# Reading a Binder's Interface, One Mutation at a Time

The target is an inorganic diphosphatase from Fulvivirga, possibly one domain of the full protein. Enzymes of this family split pyrophosphate into two phosphates.

Target sequence: MKKITPIRVLNVLNKLLCEFLRSIYHFKPLLFVFSTLLLLNCTNNHYNEPAFSENGMAQMVIEIPAGTNLKYEFNPQSEKFEVEIIDGAKRSVNFLGYPGNYGFIPSTLMDTANGGDGDALDVLLISASLNRGQLIPIIPIAVLKLDDHGENDDKIIAIPAEESLRTINSMSLTDLQNDYPNVEKILKLWFTGYKDGIEFKGWDNEKQAMKVIIQYKK

The binder is a minibinder, a small protein of 63 residues. The walk-through begins from this design.

Starting binder sequence: SEVRMMQLMILNITLARAIKNGNSPELKQRIRDVIDRVKNDPDVDDDDVIEDIESFQREVLAQ

This is the structural model for those sequences.
Amino acid sequence: MKKITPIRVLNVLNKLLCEFLRSIYHFKPLLFVFSTLLLLNCTNNHYNEPAFSENGMAQMVIEIPAGTNLKYEFNPQSEKFEVEIIDGAKRSVNFLGYPGNYGFIPSTLMDTANGGDGDALDVLLISASLNRGQLIPIIPIAVLKLDDHGENDDKIIAIPAEESLRTINSMSLTDLQNDYPNVEKILKLWFTGYKDGIEFKGWDNEKQAMKVIIQYKK
Amino acid sequence: SEVRMMQLMILNITLARAIKNGNSPELKQRIRDVIDRVKNDPDVDDDDVIEDIESFQREVLAQ
Repeated sequence: MKKITPIRVLNVLNKLLCEFLRSIYHFKPLLFVFSTLLLLNCTNNHYNEPAFSENGMAQMVIEIPAGTNLKYEFNPQSEKFEVEIIDGAKRSVNFLGYPGNYGFIPSTLMDTANGGDGDALDVLLISASLNRGQLIPIIPIAVLKLDDHGENDDKIIAIPAEESLRTINSMSLTDLQNDYPNVEKILKLWFTGYKDGIEFKGWDNEKQAMKVIIQYKK
Repeated sequence: SEVRMMQLMILNITLARAIKNGNSPELKQRIRDVIDRVKNDPDVDDDDVIEDIESFQREVLAQ
């Protein structure tokens, strides 16, 4: 009787099966590793996102959605939006909620050598509530000039670059003052009233806002 | 460069005003074409871009 019939056929089939499984596992494991490497390279360090879109529009990252009171801030070490816990409660603004979406222009730094506070440029975006962590192109329309206990605390005032997101279409300080003077007053009163020690220093126009963004771009 | 960043911001705001005003599709496309040149052509002449910006702003404000 041929000894090769049952055992040799099984060995050949096992070898072919192992080679086939090894081929499938090589492709699948490599595909998974490649996919996870792509996900690992998708960092959430929002401070390093581009300050400008591909079309040359300034951009912001939203930290505090409009109408909310919790003082979320991006933590670049944890790569998360976090709120400080004070006496067992989340830190909040004890005032009217934020009068727009609040956040920062990524890849900017107001260095202390130029009188800055060492943080990215702050933006208040006039629109309906948007999502925390959203990167959004903006049109800078003004600078709200503020001093917080002797430190520069200026805010870039902006509208969304996307028309469908706008609640107002003011594209300059003059437009804002002519068409929506009460929005201008509300923004001034909100930022000087929500806490003590804020001094209003005036308004600068949209051209100055653009210059400030370029000046402090890293 | 800083000049090109400023030009792009001004061009994009000029386009946004053209959309707000309901300016012609032809004007809006001409503005988009200059934006694309400033982005993509390292040899674009800054004086030509400034002239284009001034022309676009006059056309947008003439409404």

Every structure and every effect on binding described here is a computed judgement, drawn from how a structure prediction model rated the interface; nothing was measured.

In the modelled starting complex, the binder's first helix did most of the work. Near its beginning, the binder's Glu2, Met5, Met6 and Met9 lay against a greasy patch that included the target's Phe52, Met210 and Ile214. Midway along, the binder's Leu8 touched the target's Gly56, and Asn12 hydrogen-bonded to the backbone of the target's Asn55. Farther on, Ile13 met the target's Ile139 and Met210, Arg17 formed a salt bridge with the target's Asp175, and Lys20 reached the backbone of the target's Asn169. The second helix added one contact, from the binder's Lys39 to the target's Asn55.

## 1. Ile13 to Val and Arg17 to Gly

Carrying Ile13 to Val and Arg17 to Gly, the binder was predicted to be impaired in binding relative to the current lead, which stayed as it was. Ile13 had rested on the target's Ile139 and Met210, while Arg17 touched Met171 and paired with Asp175. The model did not settle on a reliable pose for the variant, so its new contacts cannot be read. Glycine has no side chain to offer Asp175, which may have contributed.

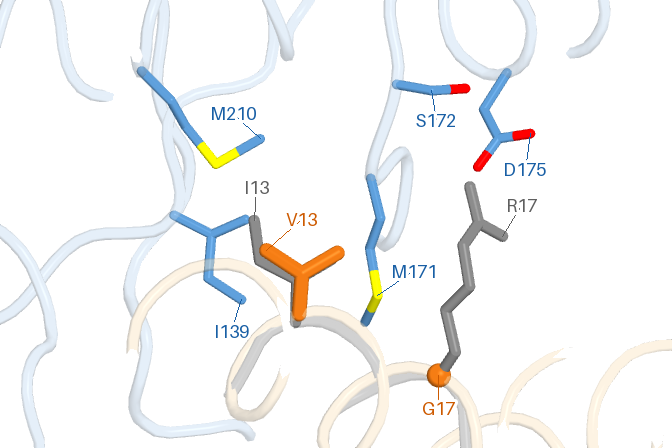
Ile13 to Val and Arg17 to Gly on the binder, laid onto the earlier pose (old side chains gray, new ones orange), near the target's Ile139, Met171, Asp175 and Met210 in blue. The close-ups each come from a single predicted structure, whose polar contacts are dashed; the text goes by what most predictions agree on, which may be fewer bonds.

## 2. Asn12 to Glu and Arg17 to Glu

The short version for Asn12 to Glu with Arg17 to Glu: likely much worse binding, so neither mutation was kept. In the current lead, the binder's Asn12 hydrogen-bonded to the backbone of the target's Asn55 and touched Met57, and Arg17 paired with Asp175. No dependable pose emerged for the variant. Glutamate at position 17 would bring a negative charge towards the target's negative Asp175, a plausible source of trouble, though the two mutations were not separated.

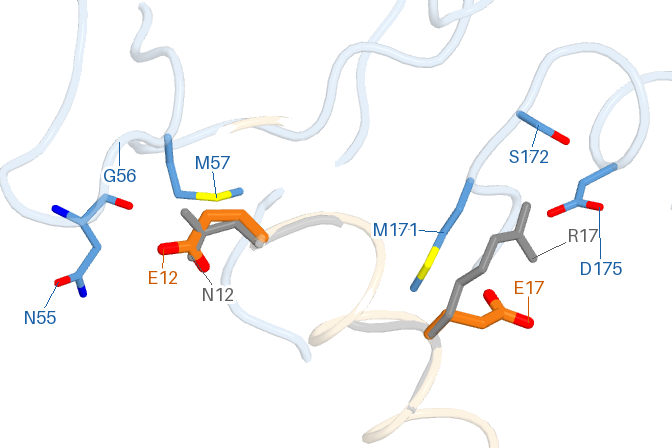
Asn12 to Glu and Arg17 to Glu on the binder, laid onto the earlier pose, near the target's Asn55, Met57 and Asp175.

## 3. Arg17 to Asn and Lys39 to Ile

Bearing the Arg17 to Asn and Lys39 to Ile substitutions, the binder was predicted to bind the target far less strongly, and the current lead was retained. Arg17 had its salt bridge to the target's Asp175; Lys39, on the second helix, hydrogen-bonded to Asn55. The variant's pose was too uncertain to show what replaced them. Asparagine is uncharged and so cannot form that salt bridge, but the share owed to each mutation remains unknown.

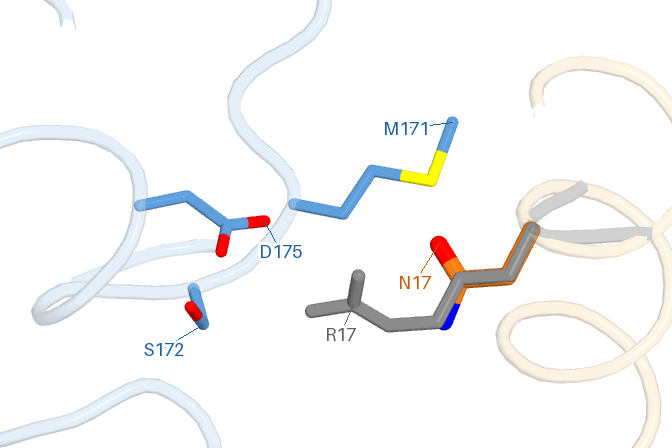
Arg17 to Asn on the binder, laid onto the earlier pose, near the target's Met171, Ser172 and Asp175.

## 4. Leu8 to Lys, Ile10 to Thr and Asn12 to Phe

For the variant with Leu8 to Lys, Ile10 to Thr and Asn12 to Phe, we'd expect binding to be weaker than the current lead's, and the three mutations were dropped. Before the change, the binder's Leu8 touched the target's Gly56, Ile10 touched Met210, and Asn12 held the backbone of Asn55. The new arrangement could not be modelled with confidence. Phenylalanine's side chain cannot make Asn12's hydrogen bond, which may explain part of the loss.

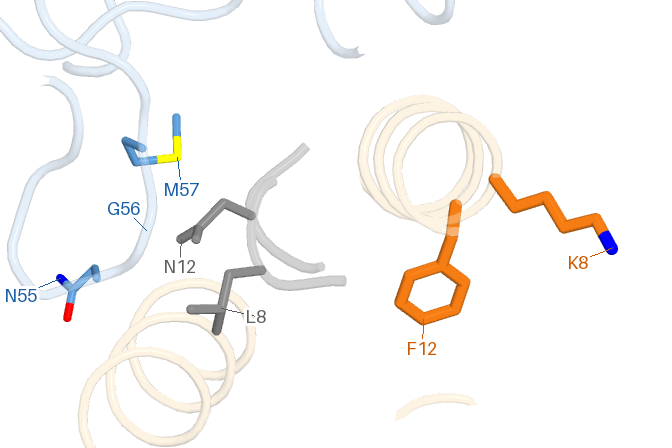
Leu8 to Lys and Asn12 to Phe on the binder, laid onto the earlier pose, near the target's Asn55, Gly56 and Met57.

## 5. Glu2 to Tyr, Met5 to Leu and Leu8 to Glu

Carrying Glu2 to Tyr, Met5 to Leu and Leu8 to Glu, the binder was predicted to be severely impaired in binding relative to the current lead, which again stood. Glu2 had lain on the target's Ile214, Met5 on Phe52, Ile214 and Lys217, and Leu8 on Gly56. With no trustworthy pose for the variant, the fate of these contacts is unclear. One possibility is that the charge of Glu8 suited its surroundings poorly, but three changes at once hide the culprit.

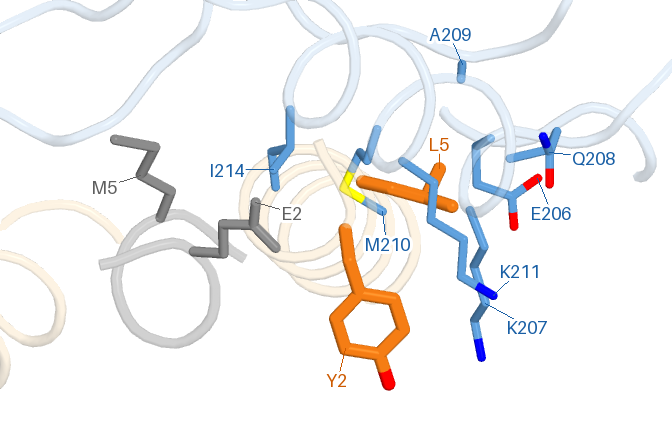
Met5 to Leu and Glu2 to Tyr on the binder, laid onto the earlier pose, near the target's Lys207, Met210, Lys211 and Ile214.

## 6. Glu2 to Pro and Met5 to Lys

The short version for Glu2 to Pro with Met5 to Lys: likely worse binding, and the current lead did not change. Met5 had offered a greasy side chain to the target's Phe52 and Ile214 while also touching Lys217; Glu2 had rested on Ile214. The model gave no firm placement for the replacements. A lysine at position 5 would put positive charge near the target's Lys217 and among greasy neighbours, a likely but unproven handicap.

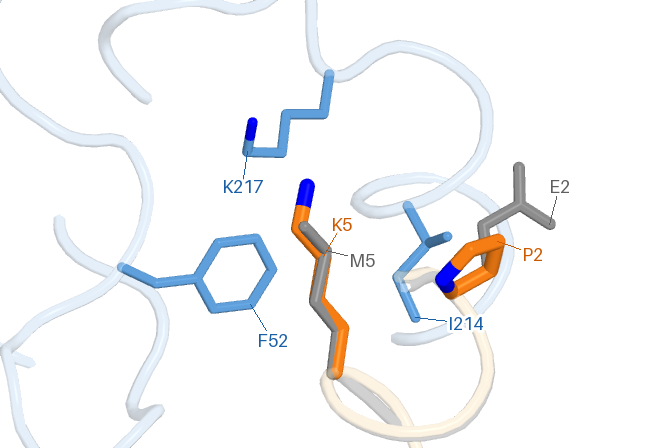
Met5 to Lys and Glu2 to Pro on the binder, laid onto the earlier pose, near the target's Phe52, Ile214 and Lys217.

## 7. Ile13 to Thr and Ile19 to Glu

Bearing the Ile13 to Thr and Ile19 to Glu substitutions, the binder was predicted to bind the target far more strongly, and this variant became the current lead. The contacts do not explain why. Thr13 kept its touch on the target's Ile139 but gave up Met210, and Glu19 sat close to the target's Glu163, where two negative charges should repel. Since the mutations arrived together, neither can claim the gain.

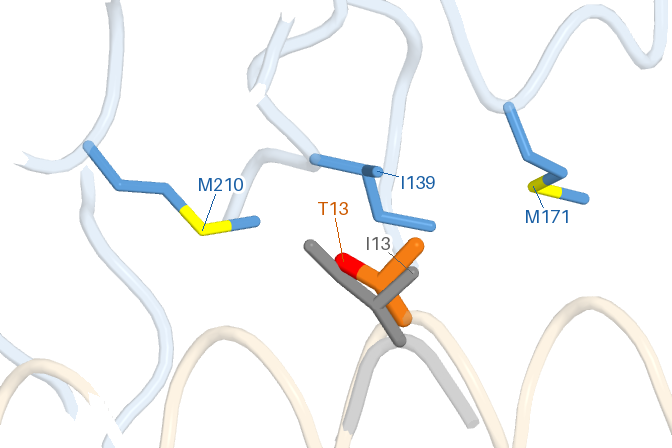
Ile13 to Thr on the binder, near the target's Ile139, Met171 and Met210.

## 8. Glu2 to Asp, Leu8 to Ala and Lys39 to Leu

For the variant with Glu2 to Asp, Leu8 to Ala and Lys39 to Leu, we'd expect binding to be stronger than the previous lead's, and all three mutations were carried forward. Asp2 still lay on the target's Ile214 and Ala8 still touched Gly56. Leu39 lost the lysine's hydrogen bond to Asn55 but rested on both Asn55 and Gly56. The binder's Met5 moved too, gaining Gly56 while losing Ile214 and Lys217. The smaller Ala8 may have allowed a closer fit around Gly56, though no single mutation was isolated.

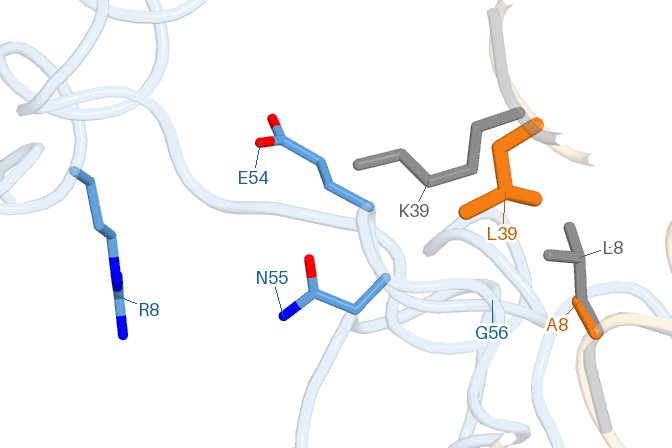
Lys39 to Leu and Leu8 to Ala on the binder, near the target's Glu54, Asn55 and Gly56.

## 9. Ile10 to Trp and Glu19 to Ile

Carrying Ile10 to Trp and Glu19 to Ile, the binder was predicted to be severely impaired in binding relative to the current lead, which was kept. Ile10 had only grazed the target's Met210. Glu19, despite its nearness to Glu163, also formed a salt bridge with the target's Arg166. Isoleucine cannot make that salt bridge, which may have mattered, but the variant's pose was unreliable and the bulky Trp10 could equally be to blame.

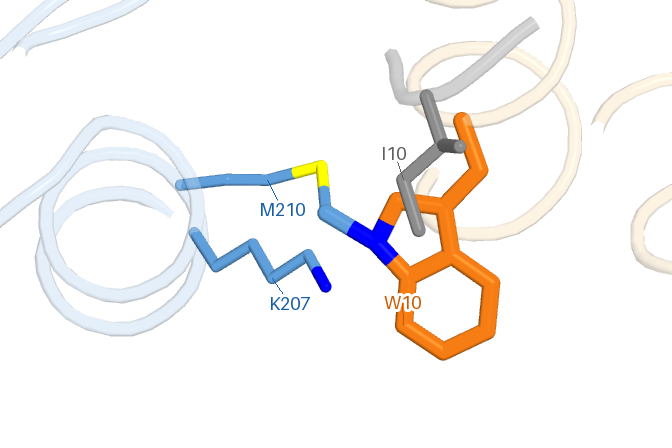
Ile10 to Trp on the binder, near the target's Lys207 and Met210.

## 10. Met9 to Leu and Lys28 to Ile

The short version for Met9 to Leu with Lys28 to Ile: likely worse binding, so the current lead remained. Here the pose was readable. Leu9 kept Met9's contacts with the target's Phe52, Met210 and Ile214 and added Met57, while residue 28 had no steady target contact before or after. Elsewhere, the binder's Glu19 lost its salt bridge with Arg166, a loss of charge pairing that may have outweighed the extra greasy contact.

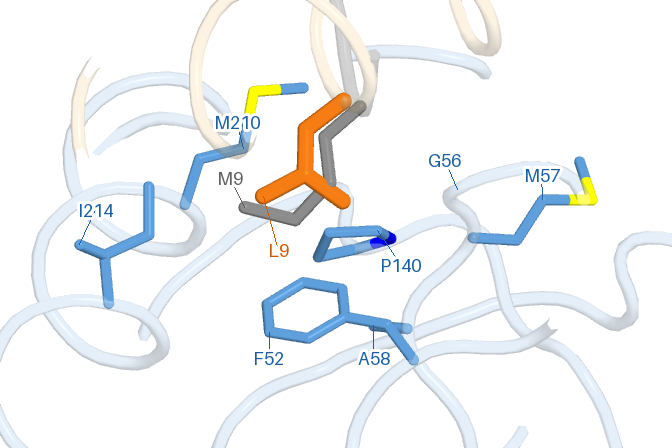
Met9 to Leu on the binder, near the target's Phe52, Met57, Met210 and Ile214.

## 11. Ala8 to Pro and Ile10 to Trp

Bearing the Ala8 to Pro and Ile10 to Trp substitutions, the binder was predicted to bind the target far less strongly, and neither was adopted. Yet Trp10 gained contact with the target's Lys207 and Met210, Pro8 still touched Gly56, and Met5 regained Ile214 and Lys217. On the other side of the ledger, Met5 and Leu39 both lost Gly56. These exchanges do not account for so large a drop; proline's poor fit within a helix is one possible reason.

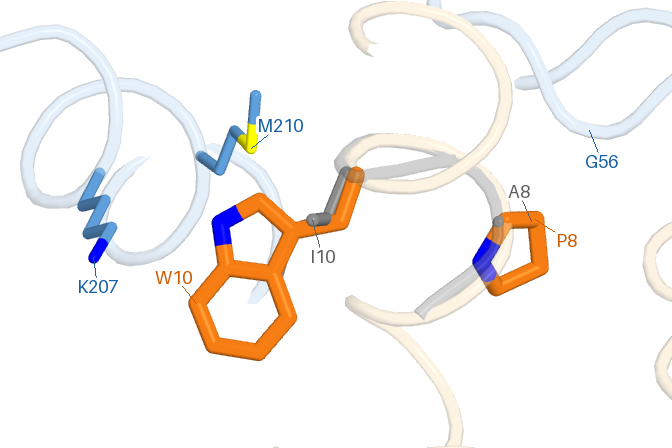
Ile10 to Trp and Ala8 to Pro on the binder, near the target's Gly56, Lys207 and Met210.

## 12. Thr13 to Leu, Arg17 to Glu and Glu19 to Ile

For the variant with Thr13 to Leu, Arg17 to Glu and Glu19 to Ile, we'd expect binding to be far weaker than the current lead's, and that lead was unchanged. Thr13 had touched the target's Ile139, Arg17 had paired with Asp175, and Glu19 had paired with Arg166. No pose was clear enough to reveal new contacts. The mutations removed the binder's charged partner from both salt bridges, a reasonable explanation, though Leu13 may also have contributed.

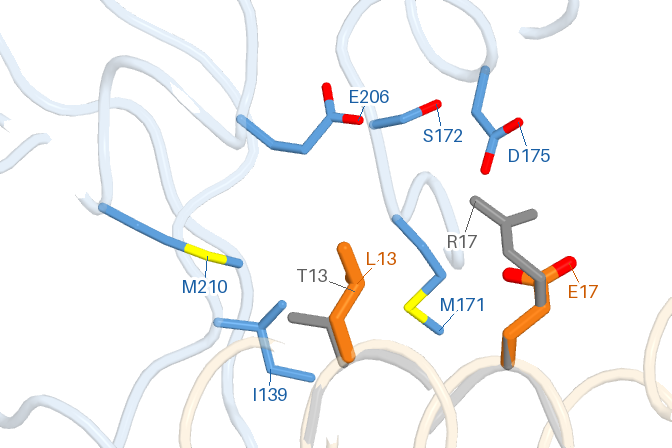
Thr13 to Leu and Arg17 to Glu on the binder, laid onto the earlier pose, near the target's Ile139, Met171, Asp175 and Met210.

## 13. Met6 to Val, Arg17 to Gln and Ile35 to Asp

Carrying Met6 to Val, Arg17 to Gln and Ile35 to Asp, the binder was predicted to be impaired in binding relative to the current lead, which held its place. The binder took up a different pose. Val6 left the target's Met210 for Phe52, Ile214 and Lys217; Gln17 touched Asn55 instead of pairing with Asp175; and Asp35 lost Ile35's slight contact with Asn55. Uncharged Gln17 could not replace the salt bridge, but the shifted pose prevents a firm assignment.

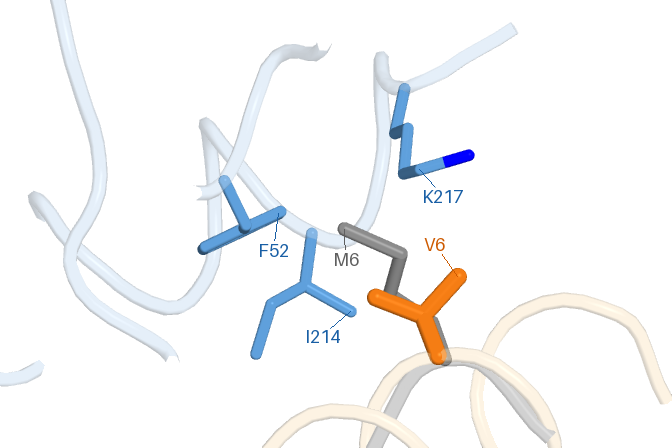
Met6 to Val on the binder, with the old binder laid onto the new pose, near the target's Phe52, Ile214 and Lys217.

## 14. Asp2 to Glu, Met5 to Leu and Asn12 to Val

The short version for Asp2 to Glu, Met5 to Leu and Asn12 to Val: likely much worse binding, and none of the three was kept. Asp2 had lain on the target's Ile214, Met5 on Phe52 and Gly56, and Asn12 had held the backbone of Asn55 while touching Met57. The variant had no pose worth interpreting. Valine's side chain cannot hydrogen-bond, so losing Asn12 is a plausible part of the damage.

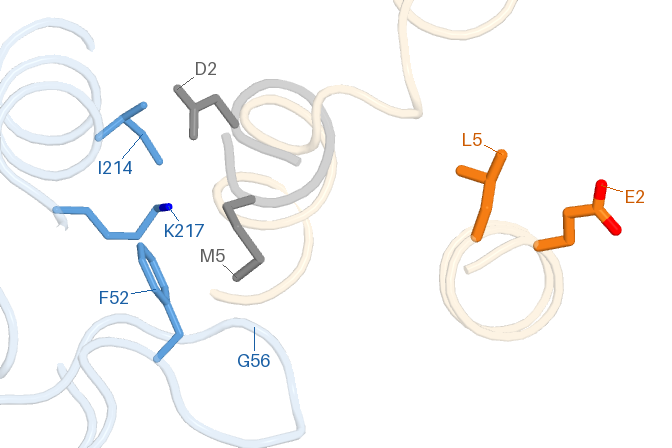
Met5 to Leu and Asp2 to Glu on the binder, laid onto the earlier pose, near the target's Phe52, Gly56, Ile214 and Lys217.

## 15. Met6 to Phe and Arg17 to Asn

Bearing the Met6 to Phe and Arg17 to Asn substitutions, the binder was predicted to bind the target far less strongly, leaving the current lead in place. Met6 had rested on the target's Met210, and Arg17 had again supplied the salt bridge to Asp175. The model offered no secure view of the new side chains. The missing positive charge at position 17 may have hurt, but the bulkier, aromatic Phe6 cannot be ruled out.

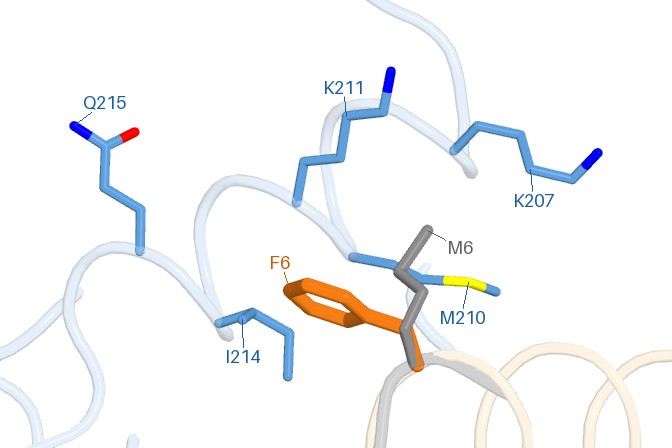
Met6 to Phe on the binder, laid onto the earlier pose, near the target's Lys207, Met210, Lys211 and Ile214.

## 16. Asn12 to Ser and Leu39 to Asp

For the variant with Asn12 to Ser and Leu39 to Asp, we'd expect binding to be far weaker than the current lead's, so both mutations were set aside. Asn12 had hydrogen-bonded to the backbone of the target's Asn55 and touched Met57; Leu39 had rested on Asn55 and Gly56. No confident replacement contacts could be seen. Serine is polar but shorter than asparagine, and may not have reached as well; the charge on Asp39 is another candidate.

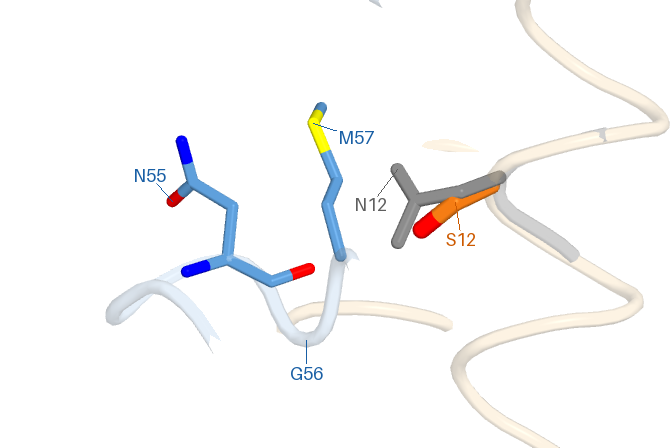
Asn12 to Ser on the binder, laid onto the earlier pose, near the target's Asn55, Gly56 and Met57.

## 17. Gln7 to Asn and Arg32 to Gln

Carrying Gln7 to Asn and Arg32 to Gln, the binder was predicted to be improved in binding relative to the current lead, and both mutations were accepted. Residue 7 had no steady target contact before or after. Arg32 had none either, but Gln32 hydrogen-bonded to the target's Asn55, and the binder's Asn12 gained a further hydrogen bond to that same residue. The added polar contacts offer a likely reason, although the pair was not tested separately.

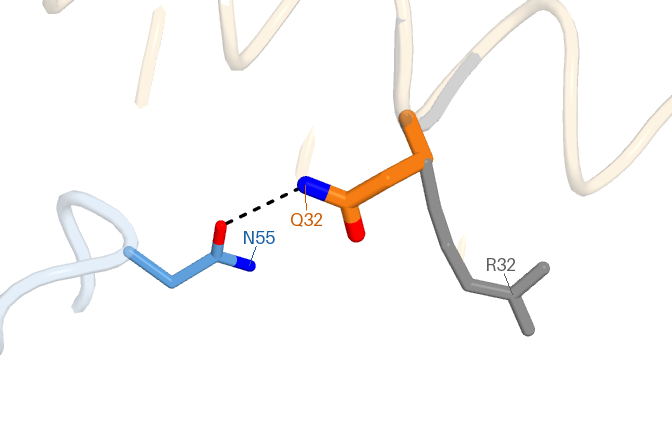
Arg32 to Gln on the binder, near the target's Asn55.

## The final design

This last variant was the best overall, with predicted binding far stronger than the starting design's and a confidently modelled interface. It differs from the start by Glu2 to Asp, Gln7 to Asn, Leu8 to Ala, Ile13 to Thr, Ile19 to Glu, Arg32 to Gln and Lys39 to Leu.

Final binder sequence: SDVRMMNAMILNTTLARAEKNGNSPELKQRIQDVIDRVLNDPDVDDDDVIEDIESFQREVLAQ

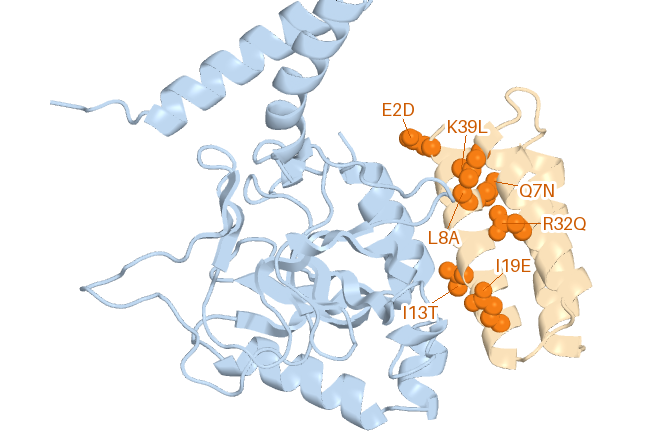
The whole final complex, with the target in pale blue, the binder in pale orange, and the side chains that differ from the start shown as orange spheres.

## What this target wants from a binder

The predictions favor a first helix that is greasy at its start and polar or charged farther along. Methionines at binder positions 5, 6 and 9 suit the patch around the target's Phe52, Met210 and Ile214. Every replacement tried there accompanied a predicted loss, even leucine at positions 5 and 9, although other mutations were always present. Position 10 gave no reason to leave isoleucine: threonine and tryptophan both appeared in weaker variants.

At position 8, small alanine is favored beside the target's Gly56; lysine, glutamate and proline all came with losses. Position 12 favors asparagine, whose side chain holds the target's Asn55. Glutamate, phenylalanine, valine and serine all fared worse in combination.

Position 17 favors arginine, facing the target's Asp175. Glycine, glutamate, asparagine and glutamine each accompanied weaker predicted binding, so a neutral or negative side chain there is best avoided. Threonine at 13 and glutamate at 19 entered together with a large predicted gain. Glutamate 19 can pair with the target's Arg166, but its closeness to Glu163 leaves the benefit only partly understood.

On the second helix, the predictions favor glutamine at 32 and leucine at 39 around the target's Asn55 and Gly56. Aspartate at 39 looks unwise, while isoleucine there was tried only alongside the loss of Arg17, so its own effect remains open.